# Antibody recognition of a DUF3237 family protein

The target was a DUF3237 family protein from Bacillales, or possibly one domain of it. The binder was an antibody Fv, numbered here sequentially along each chain.

Target sequence: MPKLLYKISGRFVKIDEIGNIPGGERKNFHFMGDCEGEQLKGTLRGVDYALTKDGTVHIHIHELFTTDQGEKITIERNGHSLPSEDPDMILLEGTGRAGTGSSRLAWLNEVPIVWKAWINRKDVHFSAEVYHS

Starting design: VH: EVQLQESGPSLVKPSQTLSLTCSVTGDLVADYEWSWIRKFPGNKLEYMGYIDYDGNTYYHPSLKSRISITRDTSKNQYYLQLNSVTTEDTATYYCARALLRYWGQGTSVTVSS VL: DIVLTQSPATLSVTPGDSVSLSCRASQSVDLDLHWYQQKSHESPRLLIKYALMLISGIPSRFSGSGSGTDFTLSINSVETEDFGMYFCQQTDSKPSTFGGGTKLEIK

Predicted structure:
């Protein structure tokens, strides 16, 4: 069973409207978040290089997580939107990998992650949960 | 609860070395990045430098020739040493943890003959 | 060094007023701008990190906005405990620098 690594309380801060490209419509969503977890507390920032094709949003995220200790973790996540019966909610899920030079967090280099997220279209805020699989 | 407390002399003569200690409770000095900041008369703040969890340091360029930040993880303390002080170094000195969320009380240091 | 210019230097208000404090950077600092409060005889207290993110335990009447070179700290309905000094800090470029401060005082 996946174990929760941390929760994200985040917000979107900027959108780059790229427009239609081969393969779909691209937008870059810049975001920041506070992270809470047993061993992983801190602040993250990242960009979702989103591509919408045939009604599905394809997610590609690069994040920097700075822990309360001052440690730096690079995180790369990929995912997609799920069907949602609530027209105001966007549901996302995916996978990812983390990398860090921190000795305390070296175990994180060995662990694939899975994640899910919830975005209310009427709000700049979002929530996410990140697990190791 | 993380607590930081500065200690050291309140009066130092010009050309001498200012030495300050930050004593930390609640978290380990070995695990975090720790900073020194000073506040001059007139409310001007200066970020002096830090020591990180690997023991690597960063110093403000204007201080680099005369500043040293060190730590003793067995005592859970870290230190500021500022050589060749002048009256311009008169300030309140603070220790603080990374992103400056936790601060010590501050210690007032006067450099005077 | 990146210069942070805070204005006004002093802001005199009555409790219940809403106010905005400005911090302008000499070059872009992106979102790496933080706000502190310092009351008399106290250490600085972090209010807002990364321009926008309210620190846990800080009242919701405080908010931050801006990016790049222009930043604002807003206080909705100032309370008596809010009087004191406010500083901005950038961490985009080394050395990290602080603004000169804004004194918020009772009218």
């Amino acid at each position: 069973m996946p174990k929760l690594l941390y929760k994200i309380s985040g917000r979107f801060v900027k959108i780059d409207e790229i427009g239609n490209i081969p393969g779909g419509e691209r937008k870059n969503f810049h975001f920041m978040g506070d992270c809470e977890g047993e061993q992983l507390k801190g602040t993250l920032r990242g960009v979702d290089y989103a591509l919408t094709k045939d009604g599905t949003v394809h997610i590609h995220i690069h994040e920097l997580f700075t822990t309360d200790q001052g440690e730096k973790i690079t995180i790369e996540r990929n995912g997609h939107s799920l069907p949602s019966e609530d027209p105001d909610m966007i549901l996302l899920e995916g996978t990812g990998r983390a990398g860090t030079g921190s000795s305390r967090l070296a175990w994180l280099n060995e662990v694939p992650i899975v994640w899910k997220a919830w975005i209310n279209r009427k709000d700049v805020h979002f929530s996410a949960e990140v697990y190791h699989s | 609860e993380v607590q930081l407390q500065e200690s050291g002399p309140s009066l130092v003569k010009p050309s001498q070395t200012l030495s300050l200690t930050c004593s930390v409770t609640g978290d380990l000095v070995a695990d975090y990045e720790w900073s020194w900041i000073r506040k001059f008369p007139g409310n001007k703040l200066e970020y002096m430098g830090y020591i990180d969890y690997d023991g690597n340091t960063y110093y403000h360029p204007s201080l680099k020739s005369r500043i040293s930040i060190t730590r003793d993880t067995s005592k859970n303390q870290y230190y500021l040493q500022l050589n060749s002080v002048t009256t311009e170094d008169t300030a309140t000195y603070y220790c603080a943890r990374a992103l400056l969320r936790y601060w010590g009380q501050g210690t007032s240091v006067t450099v005077s003959s | 060094d990146i210069v942070l210019t805070q204005s006004p230097a002093t802001l005199s208000v009555t409790p219940g007023d809403s106010v905005s404090l400005s911090c302008r950077a000499s070059q872009s600092v992106d979102l790496d701008l933080h706000w502190y409060q310092q009351k008399s005889h106290e250490s600085p207290r972090l209010l807002i990190k990364y321009a926008l993110m309210l620190i846990s335990g800080i009242p919701s009447r405080f908010s931050g906005s801006g990016s790049g070179t222009d930043f604002t700290l807003s206080i909705n309905s100032v309370e008596t405990e809010d009087f004191g000094m406010y500083f901005c800090q950038q961490t985009d470029s080394k050395p990290s620098t602080f603004g000169g401060g804004t004194k918020l005082e009772i009218k």

The site spanned several strands and an adjoining loop. The light chain lay across target V13, M32, D34, T43 and R45, while the heavy chain met the stretch from target D68 to E71. All structures described here, and all gains and losses in binding, were computational estimates rather than measurements. Each variant was compared with the best so far, called the working design.

## 1. Heavy-chain Y32R + light-chain D30Y

Heavy-chain Y32, in CDR-H1, rested against target D68 and Q69, while light-chain D30 grazed target R45. With Y32R + D30Y, the binder was predicted to grip far more loosely than the starting design. No reliable pose emerged. Losing an aromatic surface or a negative charge near target R45 could each have contributed.

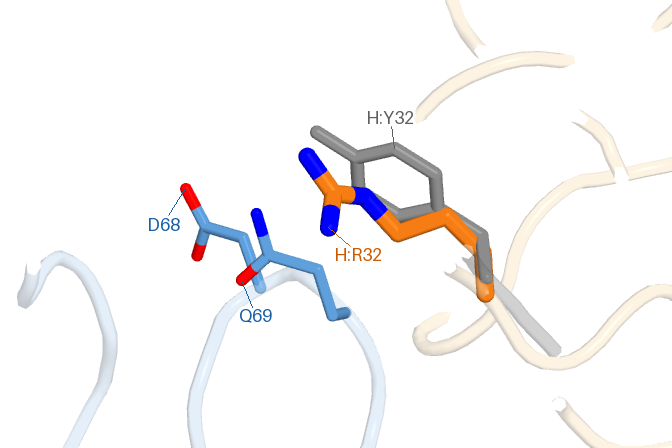
Heavy-chain Y32R laid onto the earlier design's pose near target D68 and Q69, with the old side chain gray, the new one orange and target residues blue. In every panel, a dashed line is a polar contact in that particular model; the text goes by what most predictions agree on, which may be fewer bonds.

## 2. Light-chain L52G + T91S

Light-chain L52, in CDR-L2, lay against target V13, and light-chain T91 had no lasting contact. Introducing L52G + T91S brought a steep decline in predicted binding. The complex could not be modelled with confidence. Glycine removes the side chain and loosens the backbone, which may have cost a hydrophobic contact.

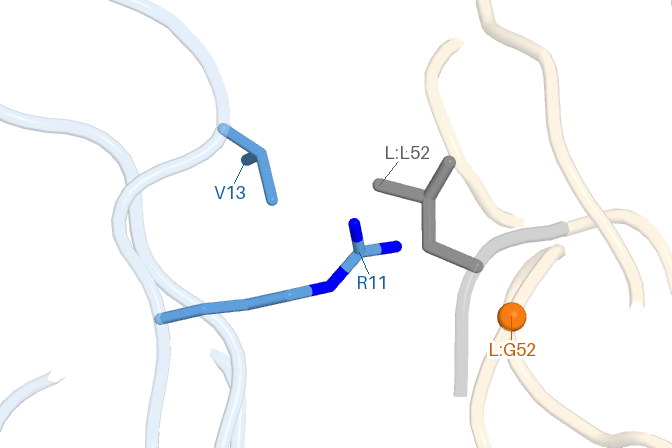
Light-chain L52G near target R11 and V13.

## 3. Heavy-chain Y32R + light-chain L52V

Heavy-chain Y32R replaced the ring beside target D68 and Q69, and light-chain L52V shortened the side chain meeting target V13. The pair appeared to hurt modelled binding badly. Placement was again uncertain. Arginine might seem suited to target D68, but both variants containing it fared poorly, neither testing it alone.

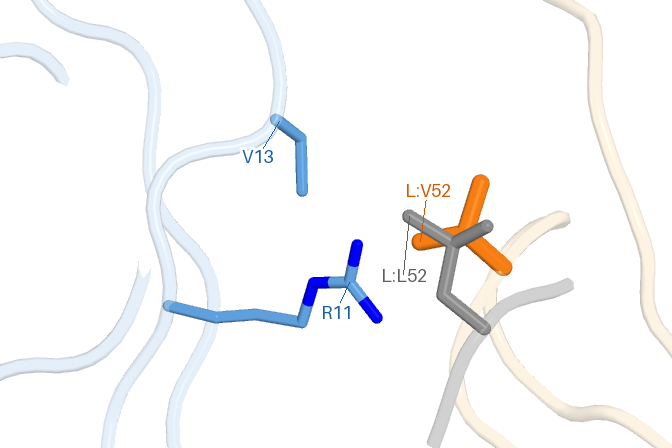
Light-chain L52V near target R11 and V13.

## 4. Heavy-chain Y53V + light-chain L31I

Heavy-chain Y53, in CDR-H2, covered target G70 and E71, and light-chain L31 touched target M32. Once Y53V + L31I was made, the expected grip was much weaker. No dependable structure resulted. Both new residues branch close to the backbone, which may have limited their reach.

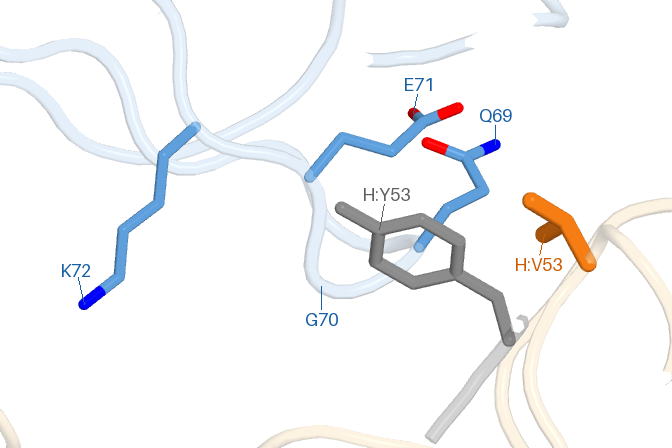
Heavy-chain Y53V near target Q69, G70, E71 and K72.

## 5. Heavy-chain Y53F + light-chain L52Y

Heavy-chain Y53F removed the hydroxyl from the ring over target G70 and E71, while light-chain L52Y enlarged the residue meeting target V13. The result was a large fall in predicted binding. With no trustworthy pose, crowding near target V13 remained only a possible explanation.

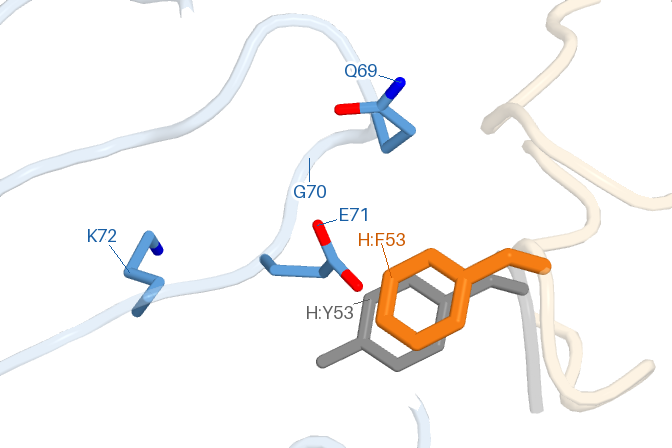
Heavy-chain Y53F near target Q69, G70, E71 and K72.

## 6. Heavy-chain Y53M + light-chain L31Y

Heavy-chain Y53M replaced the same ring over target G70 and E71, and light-chain L31Y enlarged the neighbor of target M32. Together they appeared to help modelled binding, and this variant became the working design.

Heavy-chain M53 gave up target G70, kept E71 and reached Q69 and R104. A flexible, unbranched side chain may have fitted among these long polar residues better than a rigid ring. Light-chain Y31 still met target M32, whose sulfur-containing side chain is a good partner for aromatics. Their separate contributions were unknown.

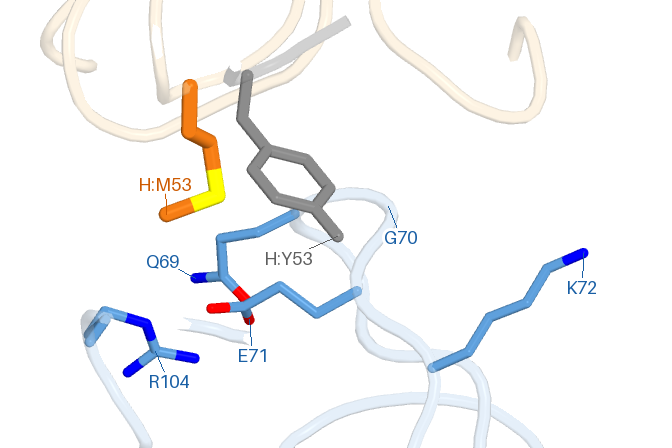
Heavy-chain Y53M among target Q69, G70, E71, K72 and R104.

## 7. Heavy-chain A98S + light-chain Y50T

Heavy-chain A98, in CDR-H3, brushed target D68 and Q69, while light-chain Y50 spanned target M32 and T43. With A98S + Y50T, the binder was predicted to hold far less tightly than the working design.

Heavy-chain S98 only grazed target D68. Light-chain T50 kept target M32 but lost T43, and light-chain K49 lost its hydrogen bond to that threonine. The smaller residue at light-chain 50 probably covered too little of the strands.

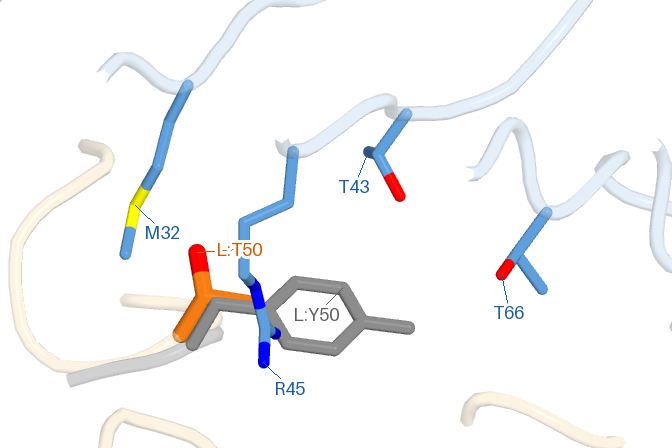
Light-chain Y50T near target M32, T43, R45 and T66.

## 8. Light-chain Y50W

Light-chain Y50W put a larger ring in place of the tyrosine spanning target M32 and T43. This single substitution brought a decline in predicted binding.

Tryptophan kept those contacts and added target L44 and R45, while heavy-chain L99 gained target T66. However, the salt bridge between light-chain K49 and target D34 disappeared. The extra bulk may have shifted the interface, trading a useful charge pair for less valuable packing.

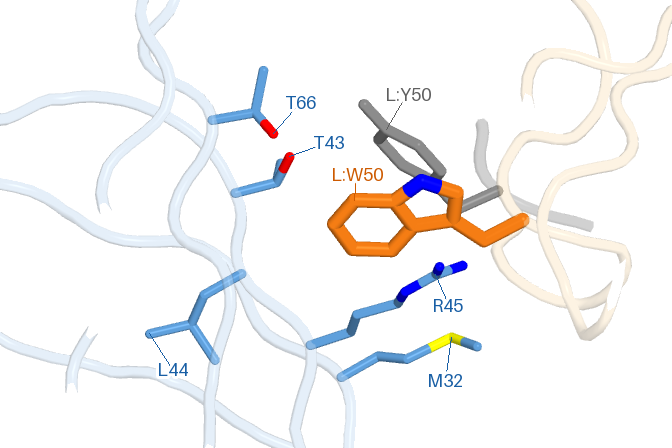
Light-chain Y50W near target M32, T43, L44, R45 and T66.

## 9. Heavy-chain D54A + light-chain Y50E

In the working design, heavy-chain D54 hydrogen-bonded to target S103, and light-chain Y50 covered target M32 and T43. D54A + Y50E seemed to damage modelled binding severely. No convincing pose was found. Alanine cannot make that side-chain bond, and glutamate probably suited the methionine surface poorly.

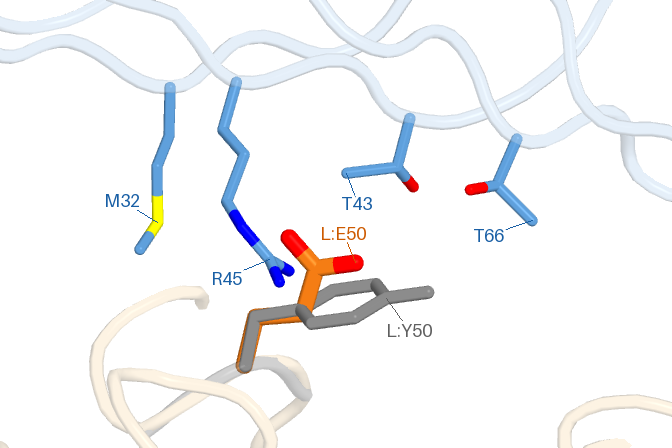
Light-chain Y50E laid onto the earlier design's pose near target M32, T43, R45 and T66.

## 10. Heavy-chain Y32W + A98R

Heavy-chain Y32 lay against target D68 and Q69, which heavy-chain A98 touched lightly. Once both were enlarged by Y32W + A98R, the expected grip became far looser.

Heavy-chain W32 retained the tyrosine's partners, and R98 met target G70. Heavy-chain E33 lost its backbone-to-backbone hydrogen bond with target Q69, and heavy-chain M53 lost target R104. The added bulk plausibly pushed the loops out of register.

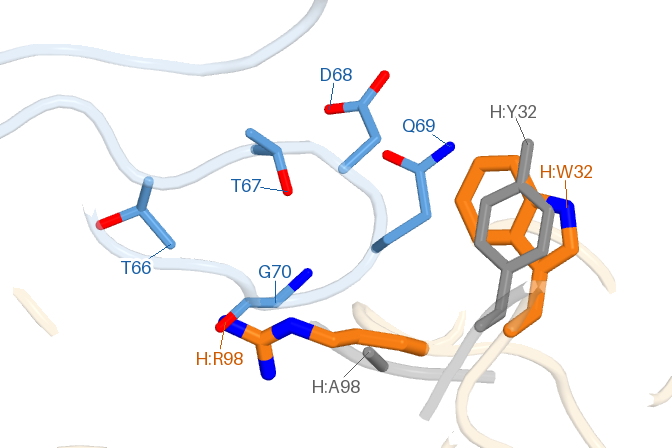
Heavy-chain Y32W + A98R beside the target stretch from T66 to G70.

## 11. Heavy-chain A30S + Y32L

Heavy-chain A30 had no persistent partner, whereas heavy-chain Y32 met target D68 and Q69. Introducing A30S + Y32L produced a sharp drop in predicted binding. The binding geometry was unresolved. Leucine may have been a poor replacement for a flat, partly polar ring against these polar residues.

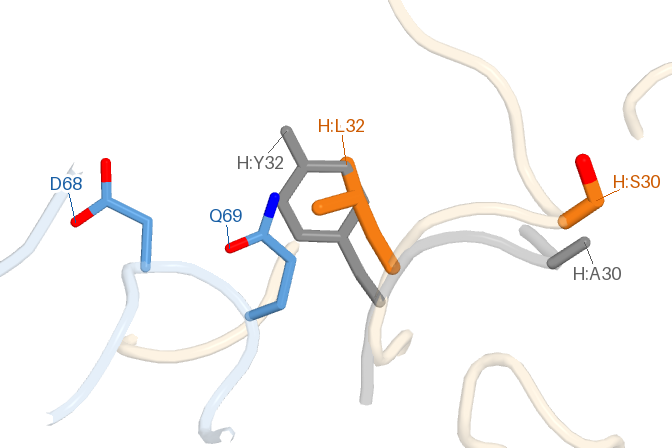
Heavy-chain A30S + Y32L near target D68 and Q69.

## 12. Heavy-chain Y32S + light-chain D32G

Heavy-chain Y32 contacted target D68 and Q69, and light-chain D32 formed a salt bridge with target R45. Y32S + D32G appeared very harmful to modelled binding. The antibody could not be placed reliably, perhaps because both chains gave up an anchor at once.

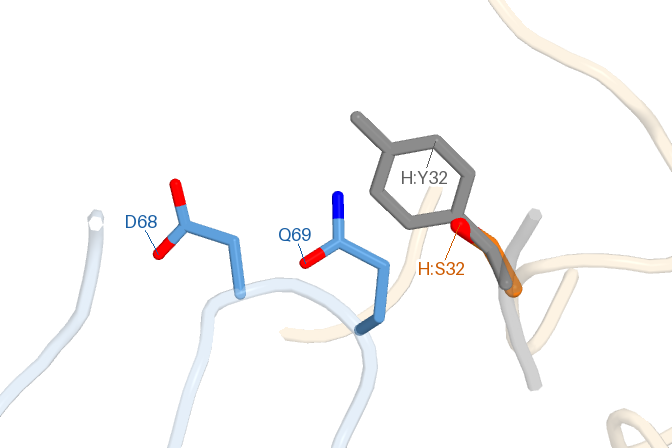
Heavy-chain Y32S near target D68 and Q69.

## 13. Heavy-chain Y32F + L99W

Heavy-chain Y32F removed the hydroxyl from the ring beside target D68 and Q69, while L99W replaced a CDR-H3 leucine that skimmed target T67. With both, the binder was predicted to grip much more loosely.

Heavy-chain F32 kept the tyrosine's partners. Heavy-chain W99 met target T43, T66 and D68 and hydrogen-bonded to the T67 backbone, and light-chain Y50 gained target R45. These richer contacts did not explain the loss.

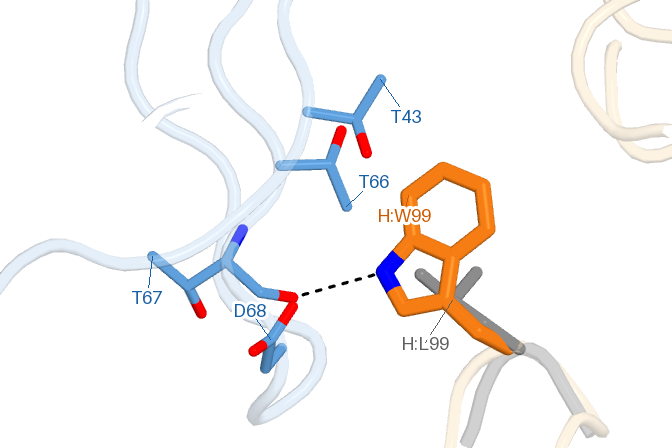
Heavy-chain L99W near target T43, T66, T67 and D68.

## 14. Heavy-chain Y32H + M53K

Heavy-chain Y32 adjoined target D68 and Q69, and heavy-chain M53 lay against target Q69, E71 and R104. Y32H + M53K brought a large decline in predicted binding. No credible pose was obtained. Lysine could pair with target E71, but repulsion from R104, or the smaller histidine ring, may have mattered more.

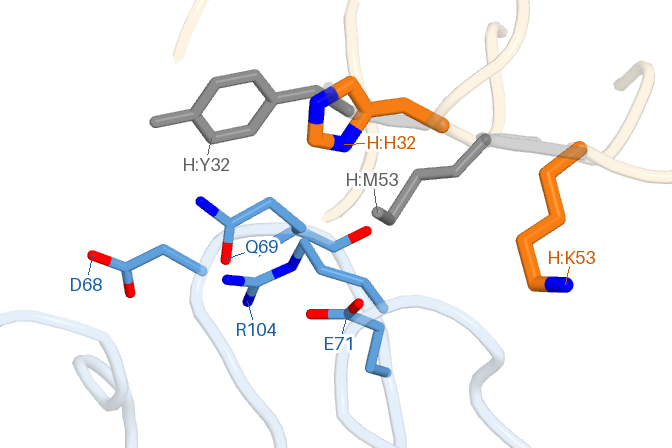
Heavy-chain Y32H + M53K near target D68, Q69, E71 and R104.

## 15. Heavy-chain L99Q + R101L

Heavy-chain L99 made slight contact with target T67, and heavy-chain R101 had no steady partner. L99Q + R101L seemed to help modelled binding, and both were carried into the working design.

Heavy-chain Q99 settled against target D68, where an amide probably suited the polar surroundings better than leucine. Heavy-chain L101 made no lasting contact, though it might have acted through loop shape or charge.

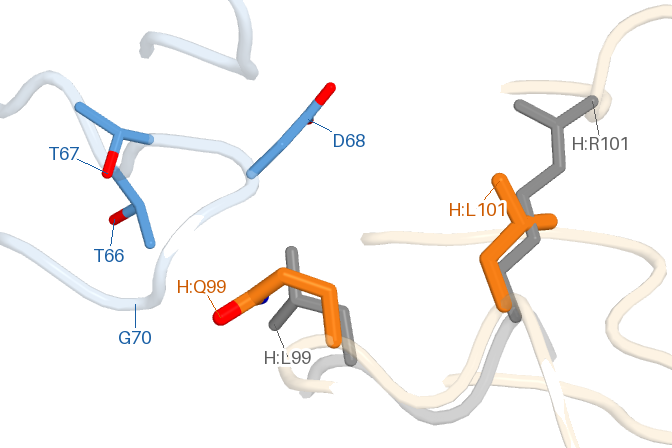
Heavy-chain L99Q + R101L near target T66, T67, D68 and G70.

## 16. Heavy-chain W34R

Heavy-chain W34, in CDR-H1, had no regular contact with the target. Once W34R was made, the binder was predicted to grip more tightly, and the substitution joined the working design.

The arginine made no steady target contact either. However, heavy-chain A98 now rested against target Q69, and heavy-chain Q99 hydrogen-bonded to the backbone of target T67. The effect was probably indirect, through repositioning of CDR-H3.

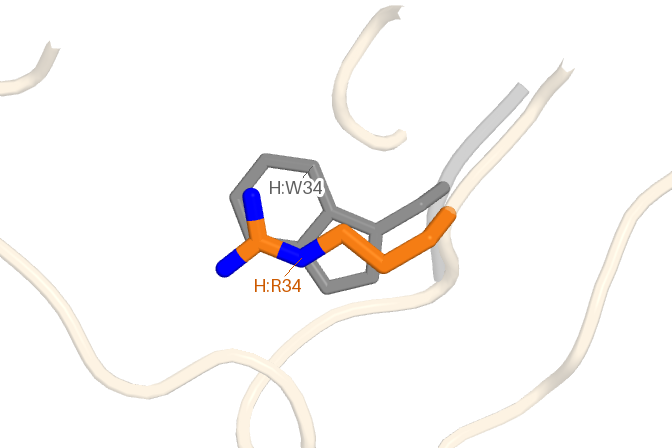
Heavy-chain W34R, with no target residue close enough to be drawn.

## 17. Light-chain Y31F + D32R

Light-chain Y31 lay on target M32, and light-chain D32 paired with target R45. Introducing Y31F + D32R caused a steep fall in predicted binding.

Light-chain F31 touched target V13, M32 and R45, but light-chain R32 merely brushed target L64, and light-chain Y50 lost target M32. The likeliest cause was the charge reversal, which removed a salt bridge and put a positive charge near target R45.

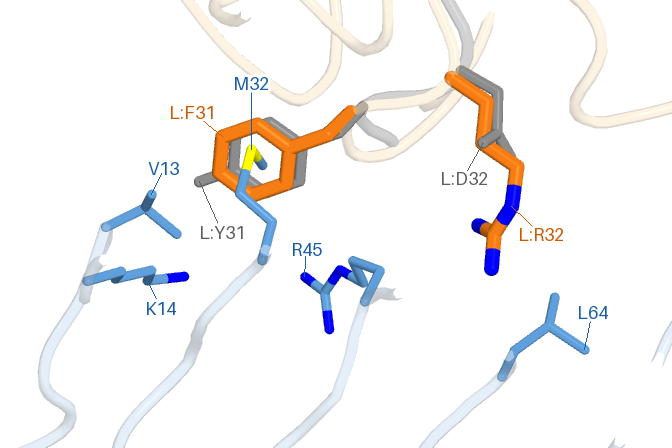
Light-chain Y31F + D32R near target V13, K14, M32, R45 and L64.

## What the target favored

Variant 16 was the best overall, with predicted binding far better than the start and a confidently modelled interface. It carried heavy-chain W34R + Y53M + L99Q + R101L and light-chain L31Y.

Final design: VH: EVQLQESGPSLVKPSQTLSLTCSVTGDLVADYERSWIRKFPGNKLEYMGYIDMDGNTYYHPSLKSRISITRDTSKNQYYLQLNSVTTEDTATYYCARAQLLYWGQGTSVTVSS VL: DIVLTQSPATLSVTPGDSVSLSCRASQSVDYDLHWYQQKSHESPRLLIKYALMLISGIPSRFSGSGSGTDFTLSINSVETEDFGMYFCQQTDSKPSTFGGGTKLEIK

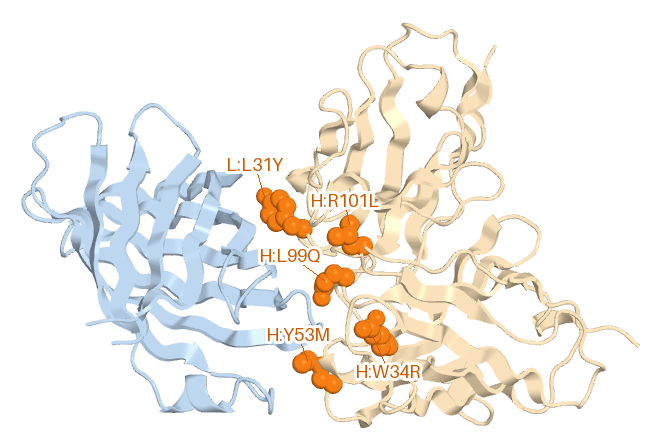
The final complex, with the target pale blue, the binder pale orange and side chains that differ from the start as orange spheres.

On the strands, the predictions favored hydrophobic packing flanked by complementary charges. Light-chain Y31, Y50, L52 and M53 surrounded target M32, with L52 also covering V13. Acidic light-chain D30 and D32 paired with target R45, while light-chain framework K49 engaged target D34 and T43. Tyrosine was preferable to tryptophan at light-chain 50.

Around the target loop, the predictions favored heavy-chain Y32 against target D68 and Q69, flexible, uncharged heavy-chain M53 reaching target E71 and R104, and small heavy-chain A98 beside polar Q99. Hydrogen bonds joined heavy-chain E33 to the target Q69 backbone, heavy-chain Q99 to the target T67 backbone, and heavy-chain D54 to target S103. Heavy-chain R34 appeared to help from outside the interface.

The predictions discouraged replacing heavy-chain Y32 or light-chain L52, removing the acids facing target R45, and putting bulky residues at heavy-chain 98 or 99, although all these cautions came from paired substitutions. Added contacts alone were a poor guide, and the favored designs kept the existing salt bridges and backbone hydrogen bond intact.